# A nanobody against a helix-turn-helix regulator

A small protein surface that mixes hydrophobic and charged side chains poses a chemical problem: a binder must cover the greasy parts without stripping water from charges it cannot pair. Here that surface belongs to a helix-turn-helix transcriptional regulator from Mucilaginibacter, and the binder is a 118-residue nanobody. Every structure and binding effect below is a computational prediction, with no experimental measurement behind it.

Target sequence, possibly a single domain: MANHKKAEFAATDQDLSMVAKALSHPARIAIMRILAQHKHFTCGEIVEILPLAQPTVSHHLKELMDARLITVAIDGKKSLYDVNWPTWNRYTAQFENMLSAINNAEQKVG

Starting nanobody: QVQLVESGGGLVRPGGSLRLSCAASGSIDSIRLAGWYRQAPGKQRELVARILSSGRTYYADSVKGRFTISRDNAKNAVYLQMNSLKPEDTAVYYCNAYILNKLSYDYWGQGTQVTVSS

The predicted pose of the binder on its target:
């Protein structure tokens, strides 16, 4: 059953908070940059690129999957990771709206 | 700080071959990931091939069996051997490199034109 979070905070602020939390580690930002430029990476391939041990990379991939920022596909015995573009595009639009609203409030003071 | 310079493009008949080179200059420690992208007129840029520091490769389906990416770490160079060229391979080809220990991770060359026509 979905949690009723409306009484606490707006739904878009909940989404923004979840994305910010998922990206609150430089390794996860780097993983997103790598996957955005290239596709169909295994965990082992990401370990070749980043200065991190495989269990650490695996943990970060799980964090990004839990936030739905990346997807995994099974190709034989390998897991292939890719950006979840629909979710990423929705989140970036929400961030742009928040930033625009804050910036517009500063301009109205002048 | 790091510059990537592509070379080896040109005009070739269908069925011909070209070898593209990408040389990295400036202060560089190691290239963890290098790739070739291409952009045809009116189309979006697409990944052609990539190679990891281990030598592990990936190829777009449209070029598998015809193109080979390779690297020479001693020369800080990446190559794309393009065989059995087709008119649909006509594009500007861009070298890309990911270099972990620099402030900017993602480096791009200026592009080199490849034209395949009768």
């Amino acid at each position: 059953m979905a949690n009723h979070k409306k009484a606490e905070f707006a739904a878009t602020d909940q989404d923004l908070s979840m994305v910010a939390k998922a990206l609150s580690h430089p390794a996860r930002i780097a993983i997103m940059r790598i996957l955005a430029q290239h596709k169909h990476f295994t965990c082992g391939e990401i370990v070749e690129i980043l200065p991190l041990a495989q269990p650490t990379v695996s943990h970060h991939l799980k964090e990004l999957m839990d936030a739905r920022l990346i997807t995994v596909a099974i190709d034989g015995k390998k897991s292939l990771y890719d950006v979840n573009w629909p979710t990423w595009n929705r989140y970036t639009a929400q961030f742009e709206n928040m930033l625009s609203a804050i910036n517009n409030a500063e301009q109205k003071v002048g | 700080q790091v510059q990537l310079v592509e070379s080896g493009g040109g005009l070739v008949r269908p069925g011909g071959s070209l070898r593209l080179s990408c040389a990295a200059s400036g202060s560089i420690d190691s290239i963890r990931l290098a790739g070739w992208y291409r952009q045809a007129p009116g189309k979006q840029r697409e990944l052609v091939a990539r190679i990891l520091s281990s030598g592990r490769t990936y190829y777009a389906d449209s070029v598998k069996g015809r193109f080979t990416i390779s690297r020479d770490n001693a020369k800080n160079a990446v190559y794309l051997q393009m065989n059995s060229l087709k008119p649909e391979d006509t594009a500007v080809y861009y070298c890309n490199a990911y270099i972990l220990n620099k402030l900017s991770y993602d480096y791009w060359g200026q592009g080199t034109q490849v034209t395949v026509s009768s």

Numbering is sequential along each chain, rather than by an antibody scheme. Target residues are always labelled as such; all others are the nanobody's. Each variant is compared with the parent sequence, the best design up to that point.

The site comprises helical target residues A30, R33, I34, Q37, E45, E48 and I49, loop residues H38, F41, L50 and P51, and strand residue K78. The nanobody approaches it with its three binding loops, CDR1 to CDR3, and some framework.

## CDR2 and the acidic patch

The first variant, L33V+S54E, ranks far worse. In the parent, L33 of CDR1 rests against target H38, F41 and I49, while S54 hydrogen-bonds to target E48. The variant has no reliable pose to inspect. Valine may be too short, and glutamate may repel target E48, but the two effects cannot be separated.

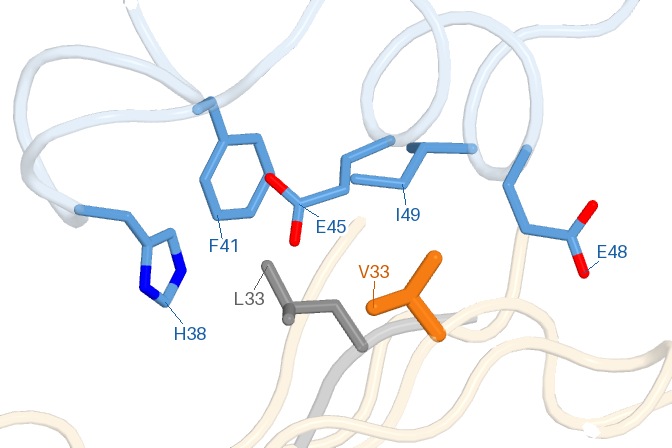
L33V is shown with target H38, F41, E45, E48 and I49; in close-ups the old side chain is gray, the new one orange and the target's residues blue. The close-ups each come from a single predicted structure, whose polar contacts are dashed; only those that persist from model to model count as bonds in the text.

S54D+Y105H ranks about level with the parent. D54 gives up the hydrogen bond to target E48, and position 105 makes no lasting contact before or after. The nanobody shifts: L33 and Y37 leave target H38, but R32 gains a salt bridge to target E48 and L33 reaches target E45. These exchanges may roughly cancel, and the parent stays.

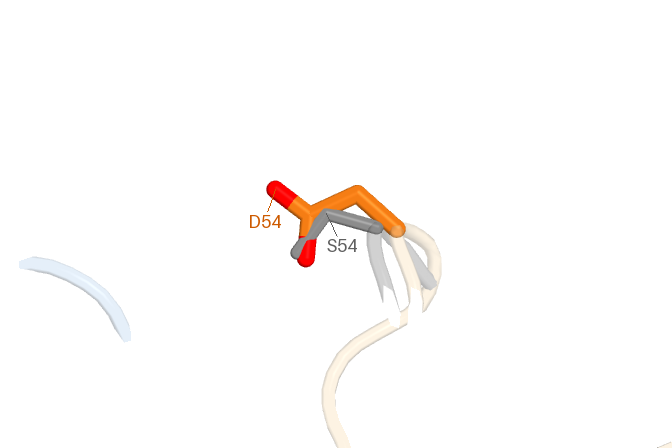
S54D is shown with the old binder laid onto the new pose and no target residue near enough to draw.

With L52H+D106Y, predicted binding is much worse. L52 had lain against target E45, E48 and I49, and D106 had hydrogen-bonded to target Q37. No dependable pose remains. A polar ring may be a poor substitute for leucine, or tyrosine may be too bulky at 106.

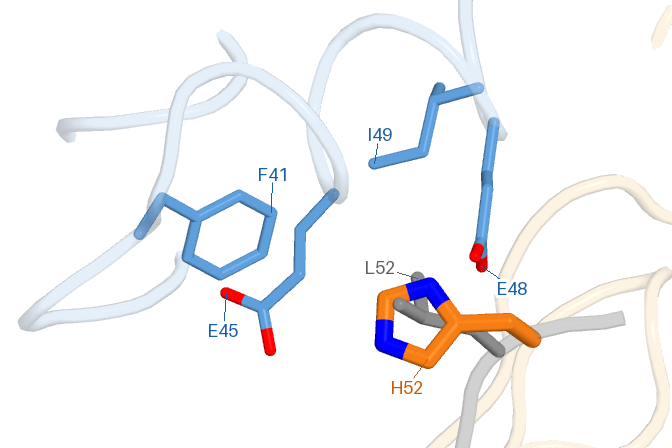
L52H is shown beside target F41, E45, E48 and I49.

Y58R+Y105Q leaves the ranking essentially unchanged. Y58 leans on target H40, which arginine only grazes, and Q105 is as unengaged as the tyrosine it replaces. Contacts with target Q37, H38 and P51 also lapse, and the structure does not explain why this costs so little. Neither swap is kept.

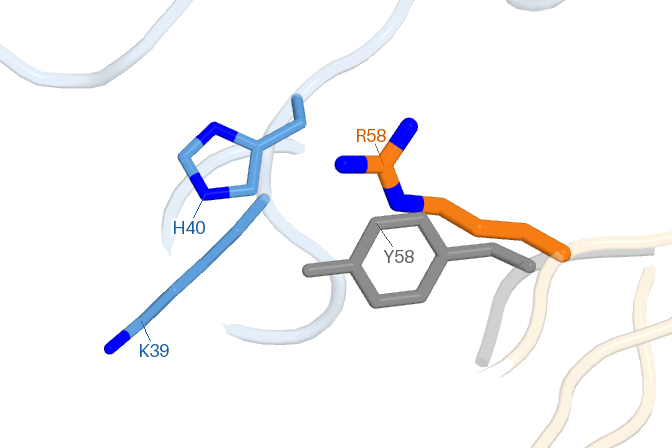
Y58R is shown near target K39 and H40.

## CDR3 and the helical face

S53I+Y98F is predicted to bind better and becomes the parent sequence. Position 53 only brushes target E48 with either side chain, and F98 covers target I34 and I49 just as tyrosine did. Removing a hydroxyl from hydrophobic surroundings could help, since burying an unpaired polar group is costly. The contacts reveal no clear cause, however, and neither swap can claim the credit alone.

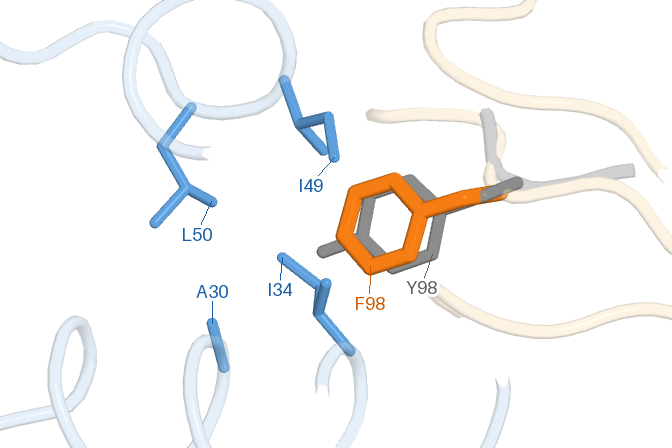
Y98F is shown with target A30, I34, I49 and L50.

Next, Y105F+D106E ranks better, and both swaps carry forward. Y105 scarcely reached target R33, whereas F105 settles among target A30, I34, I49 and L50. D106, by now only skimming target Q37, becomes a glutamate that hydrogen-bonds to it and forms a salt bridge with target R33. F98 trades target I49 for target R33 and Q37. Plausibly, the hydroxyl-free ring suits the hydrophobic patch while the longer acid reaches its polar rim.

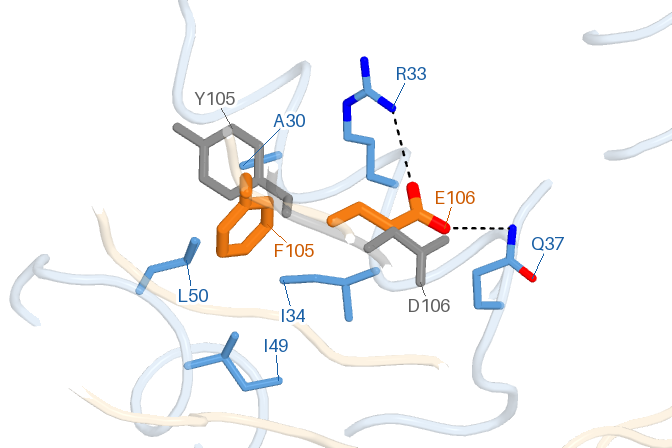
Y105F and D106E are shown with target A30, R33, I34, Q37, I49 and L50.

A34K+F105H ranks far below this parent, and its placement is uncertain. A34 had sat at the fringe of target H38, where a long, charged lysine may not fit. Histidine also puts a polar ring where F105 covered the hydrophobic patch. It was tolerated at 105 earlier, but then it replaced a tyrosine that had no steady contact to lose.

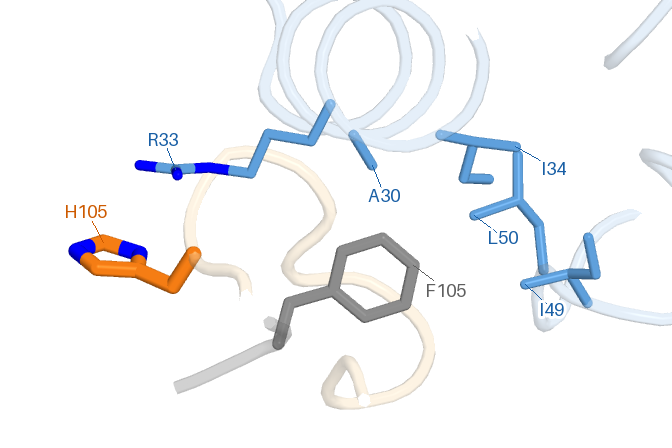
F105H is shown near target A30, R33, I34, I49 and L50, with the variant laid onto the earlier design's pose.

Predicted binding is also much worse for R50K+F98L. R50 had packed against target H38 and F41 and hydrogen-bonded to the backbone of target K39. Lysine keeps target F41 and bonds to target H38 instead. L98 touches only target I49, abandoning the ring's contacts with target R33, I34, Q37 and H38. The hydrogen bond from N96 to target H38 disappears too.

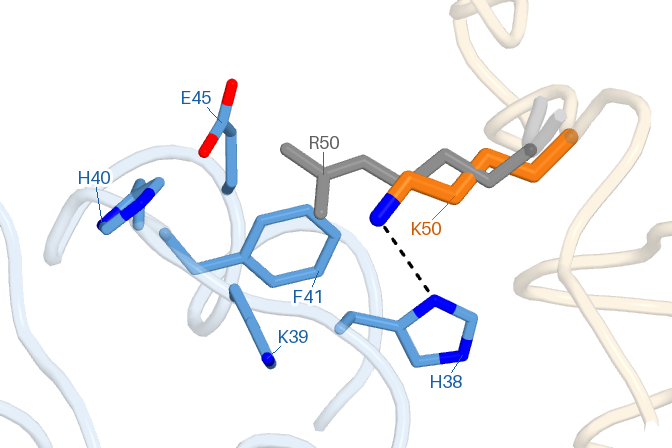
R50K is shown with target H38, K39, H40, F41 and E45.

The variant N96S+F98L ranks far worse. Serine loses the asparagine's hydrogen bond to target H38, and L98 makes only glancing contact with target I34 and I49. F105 comes away from target A30 and I34, a loss that new contacts elsewhere in CDR3 apparently cannot offset. F98L is common to this variant and the previous one, which suggests, without proving, that position 98 needs a broad ring.

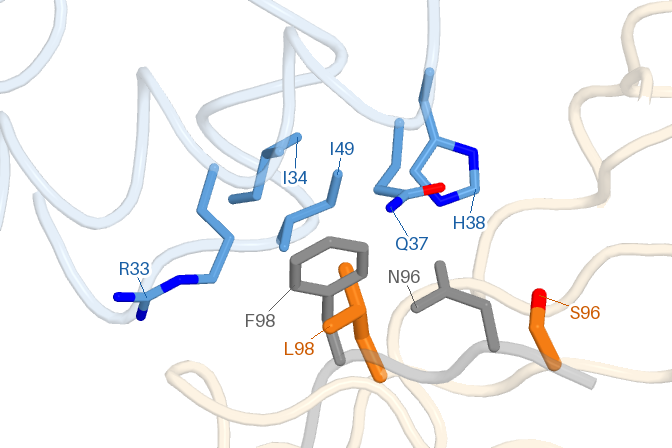
F98L and N96S are shown with target R33, I34, Q37, H38 and I49.

## CDR1 and CDR2 around target F41

R32I+L33I is predicted to bind much worse, with no convincing pose. In the parent, R32 hydrogen-bonds to the backbone of target E48 and lies on target I49, while L33 meets target H38, F41 and I49. Isoleucine's side chain cannot donate a hydrogen bond. Like valine, it also branches close to the backbone, which may be the wrong shape at 33.

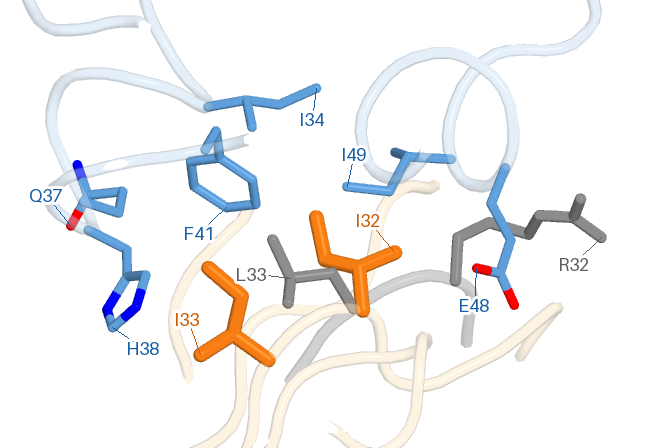
L33I and R32I are shown with target I34, Q37, H38, F41, E48 and I49.

For R50I+L52K, the ranking is far worse and the binding mode unresolved. The swaps remove the arginine that lay along target H38, K39 and F41 and the leucine that bridged target F41, E45, E48 and I49. Lysine might seem a natural partner for the glutamates, but its charge could end up against the hydrophobic residues between them.

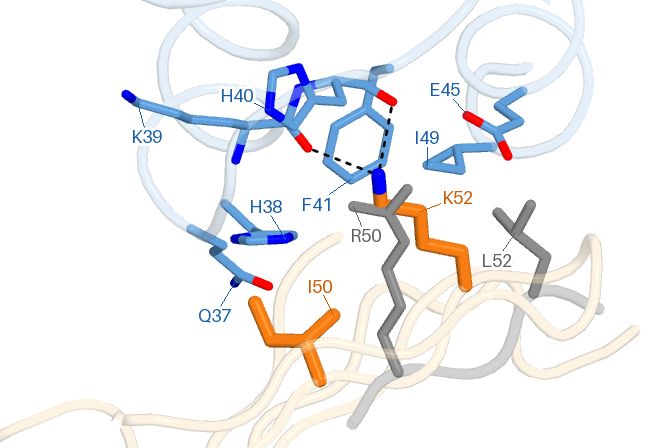
L52K and R50I are shown with target Q37, H38, K39, H40, F41, E45 and I49.

R50G+R56K ranks better and becomes the new parent. Glycine gives up all of the arginine's contacts, and N96 loses its bond to target H38, but Y58 now lies against target F41. Removing a side chain may make room for that ring, as lysine and isoleucine at 50 might not. K56 preserves the salt bridge to target E45 and, like R56, sits near the positive target K78. Either swap could contribute, but R50 is evidently dispensable here.

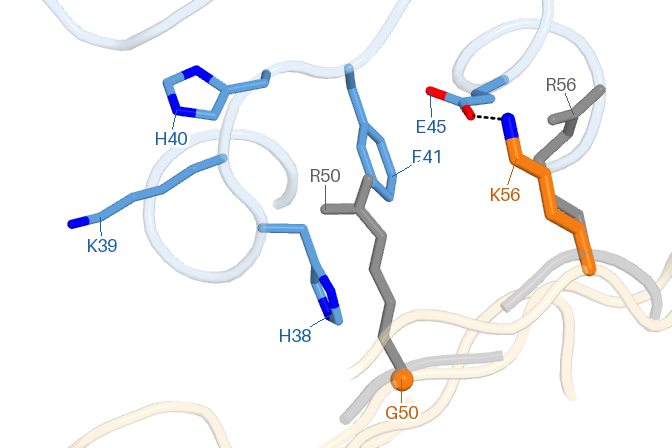
R50G and R56K are shown with target H38, K39, H40, F41 and E45.

## Along the CDR1 and CDR3 loops

I28V+S104E makes no appreciable difference to the ranking and is not kept. Neither position holds on to the target, before or after. Y37 gains a hydrogen bond to target H38, without evident benefit.

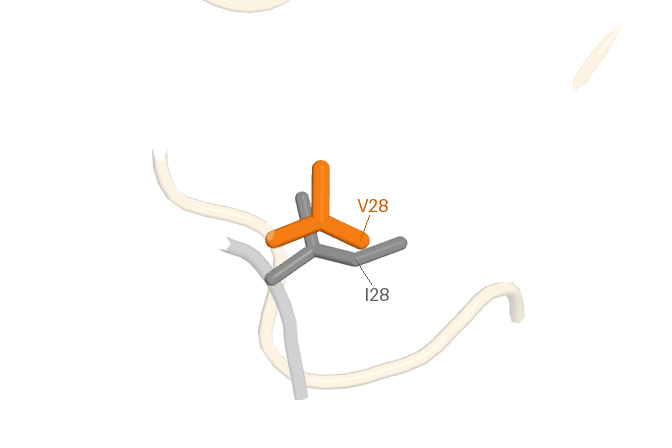
I28V is shown with no target residue close enough to draw.

D29S+K102R ranks much like the parent, which stays in place. Both positions lack persistent target contacts with either side chain, so removing one charge and exchanging another probably matters little to the interface.

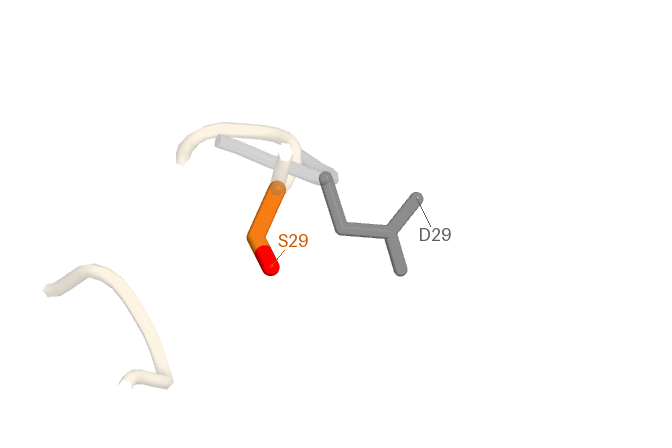
D29S is shown without target residues, as none lies close enough.

F98K+F105I is predicted to bind far worse and yields no trustworthy pose. Both rings are gone, F98 from target R33, I34 and Q37, and F105 from the hydrophobic patch. Lysine would bring positive charge near target R33, while isoleucine, though hydrophobic, may cover too little surface.

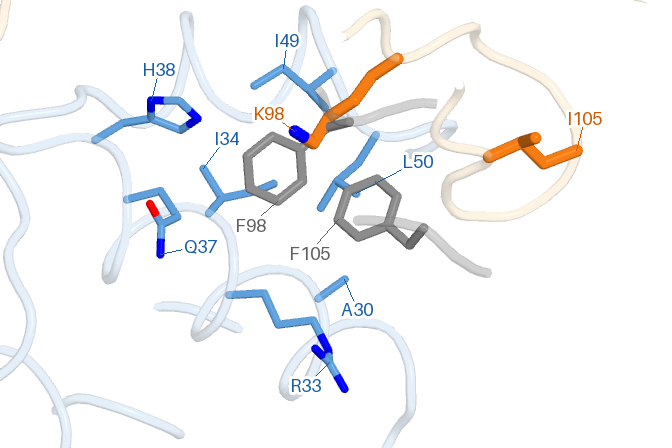
F98K and F105I are shown with target A30, R33, I34, Q37, H38, I49 and L50.

The pair A34T+F105Y ranks far worse. T34 loses alanine's faint contact with target H38. Y105 retains target A30 but no longer reaches target I34, I49 or L50. F98 moves from target R33 and Q37 toward target I49, and R32 loses its bond to the target backbone. This fits the idea that a hydroxyl keeps the ring out of the patch, although threonine may share the blame.

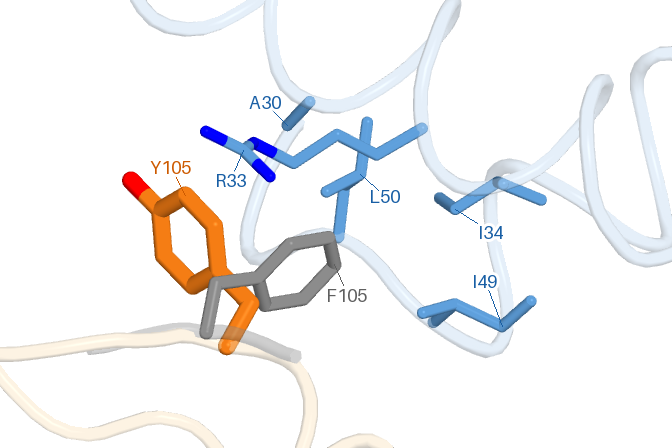
F105Y is shown with target A30, R33, I34, I49 and L50.

R32K+I53V ranks about the same, so the parent is retained. Lysine stays on target I49 but drops the hydrogen bond to the backbone of target E48. V53 sits against target E48 more fully than isoleucine did, and framework L47 reaches target H38. The lost bond seems either minor or compensated.

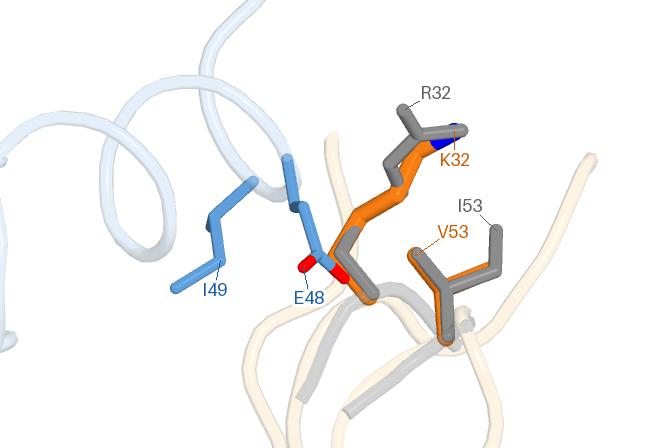
R32K and I53V are shown with target E48 and I49.

## The whole interface

The best design carries R50G+S53I+R56K+Y98F+Y105F+D106E. It ranks far better than the starting nanobody, and its predicted interface is moderately confident.

Final nanobody: QVQLVESGGGLVRPGGSLRLSCAASGSIDSIRLAGWYRQAPGKQRELVAGILISGKTYYADSVKGRFTISRDNAKNAVYLQMNSLKPEDTAVYYCNAFILNKLSFEYWGQGTQVTVSS

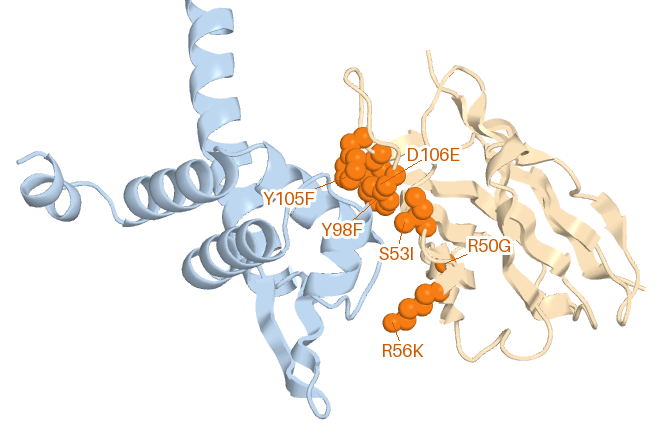
The final complex shows the target in pale blue, the binder in pale orange and the side chains that differ from the start as orange spheres.

Because the swaps came in pairs, preferences at single positions remain inferences. The predictions favor a hydrophobic center: F105 over target A30, I34, I49 and L50, F98 against target R33, I34 and Q37, and leucines at 33 and 52 around target F41 and I49. They also favor glycine at 50, with Y58 meeting target H38 and F41.

At the rim, the favored design pairs E106 with target R33 and Q37, K56 with target E45, and S54 with target E48. Position 32 appears to accept either arginine or lysine, and positions 28, 29, 102 and 104 tolerate the changes tried. The predictions argue against smaller or more polar replacements for the two phenylalanines, valine or isoleucine at 33, polar side chains at 52, and anything larger than alanine at 34.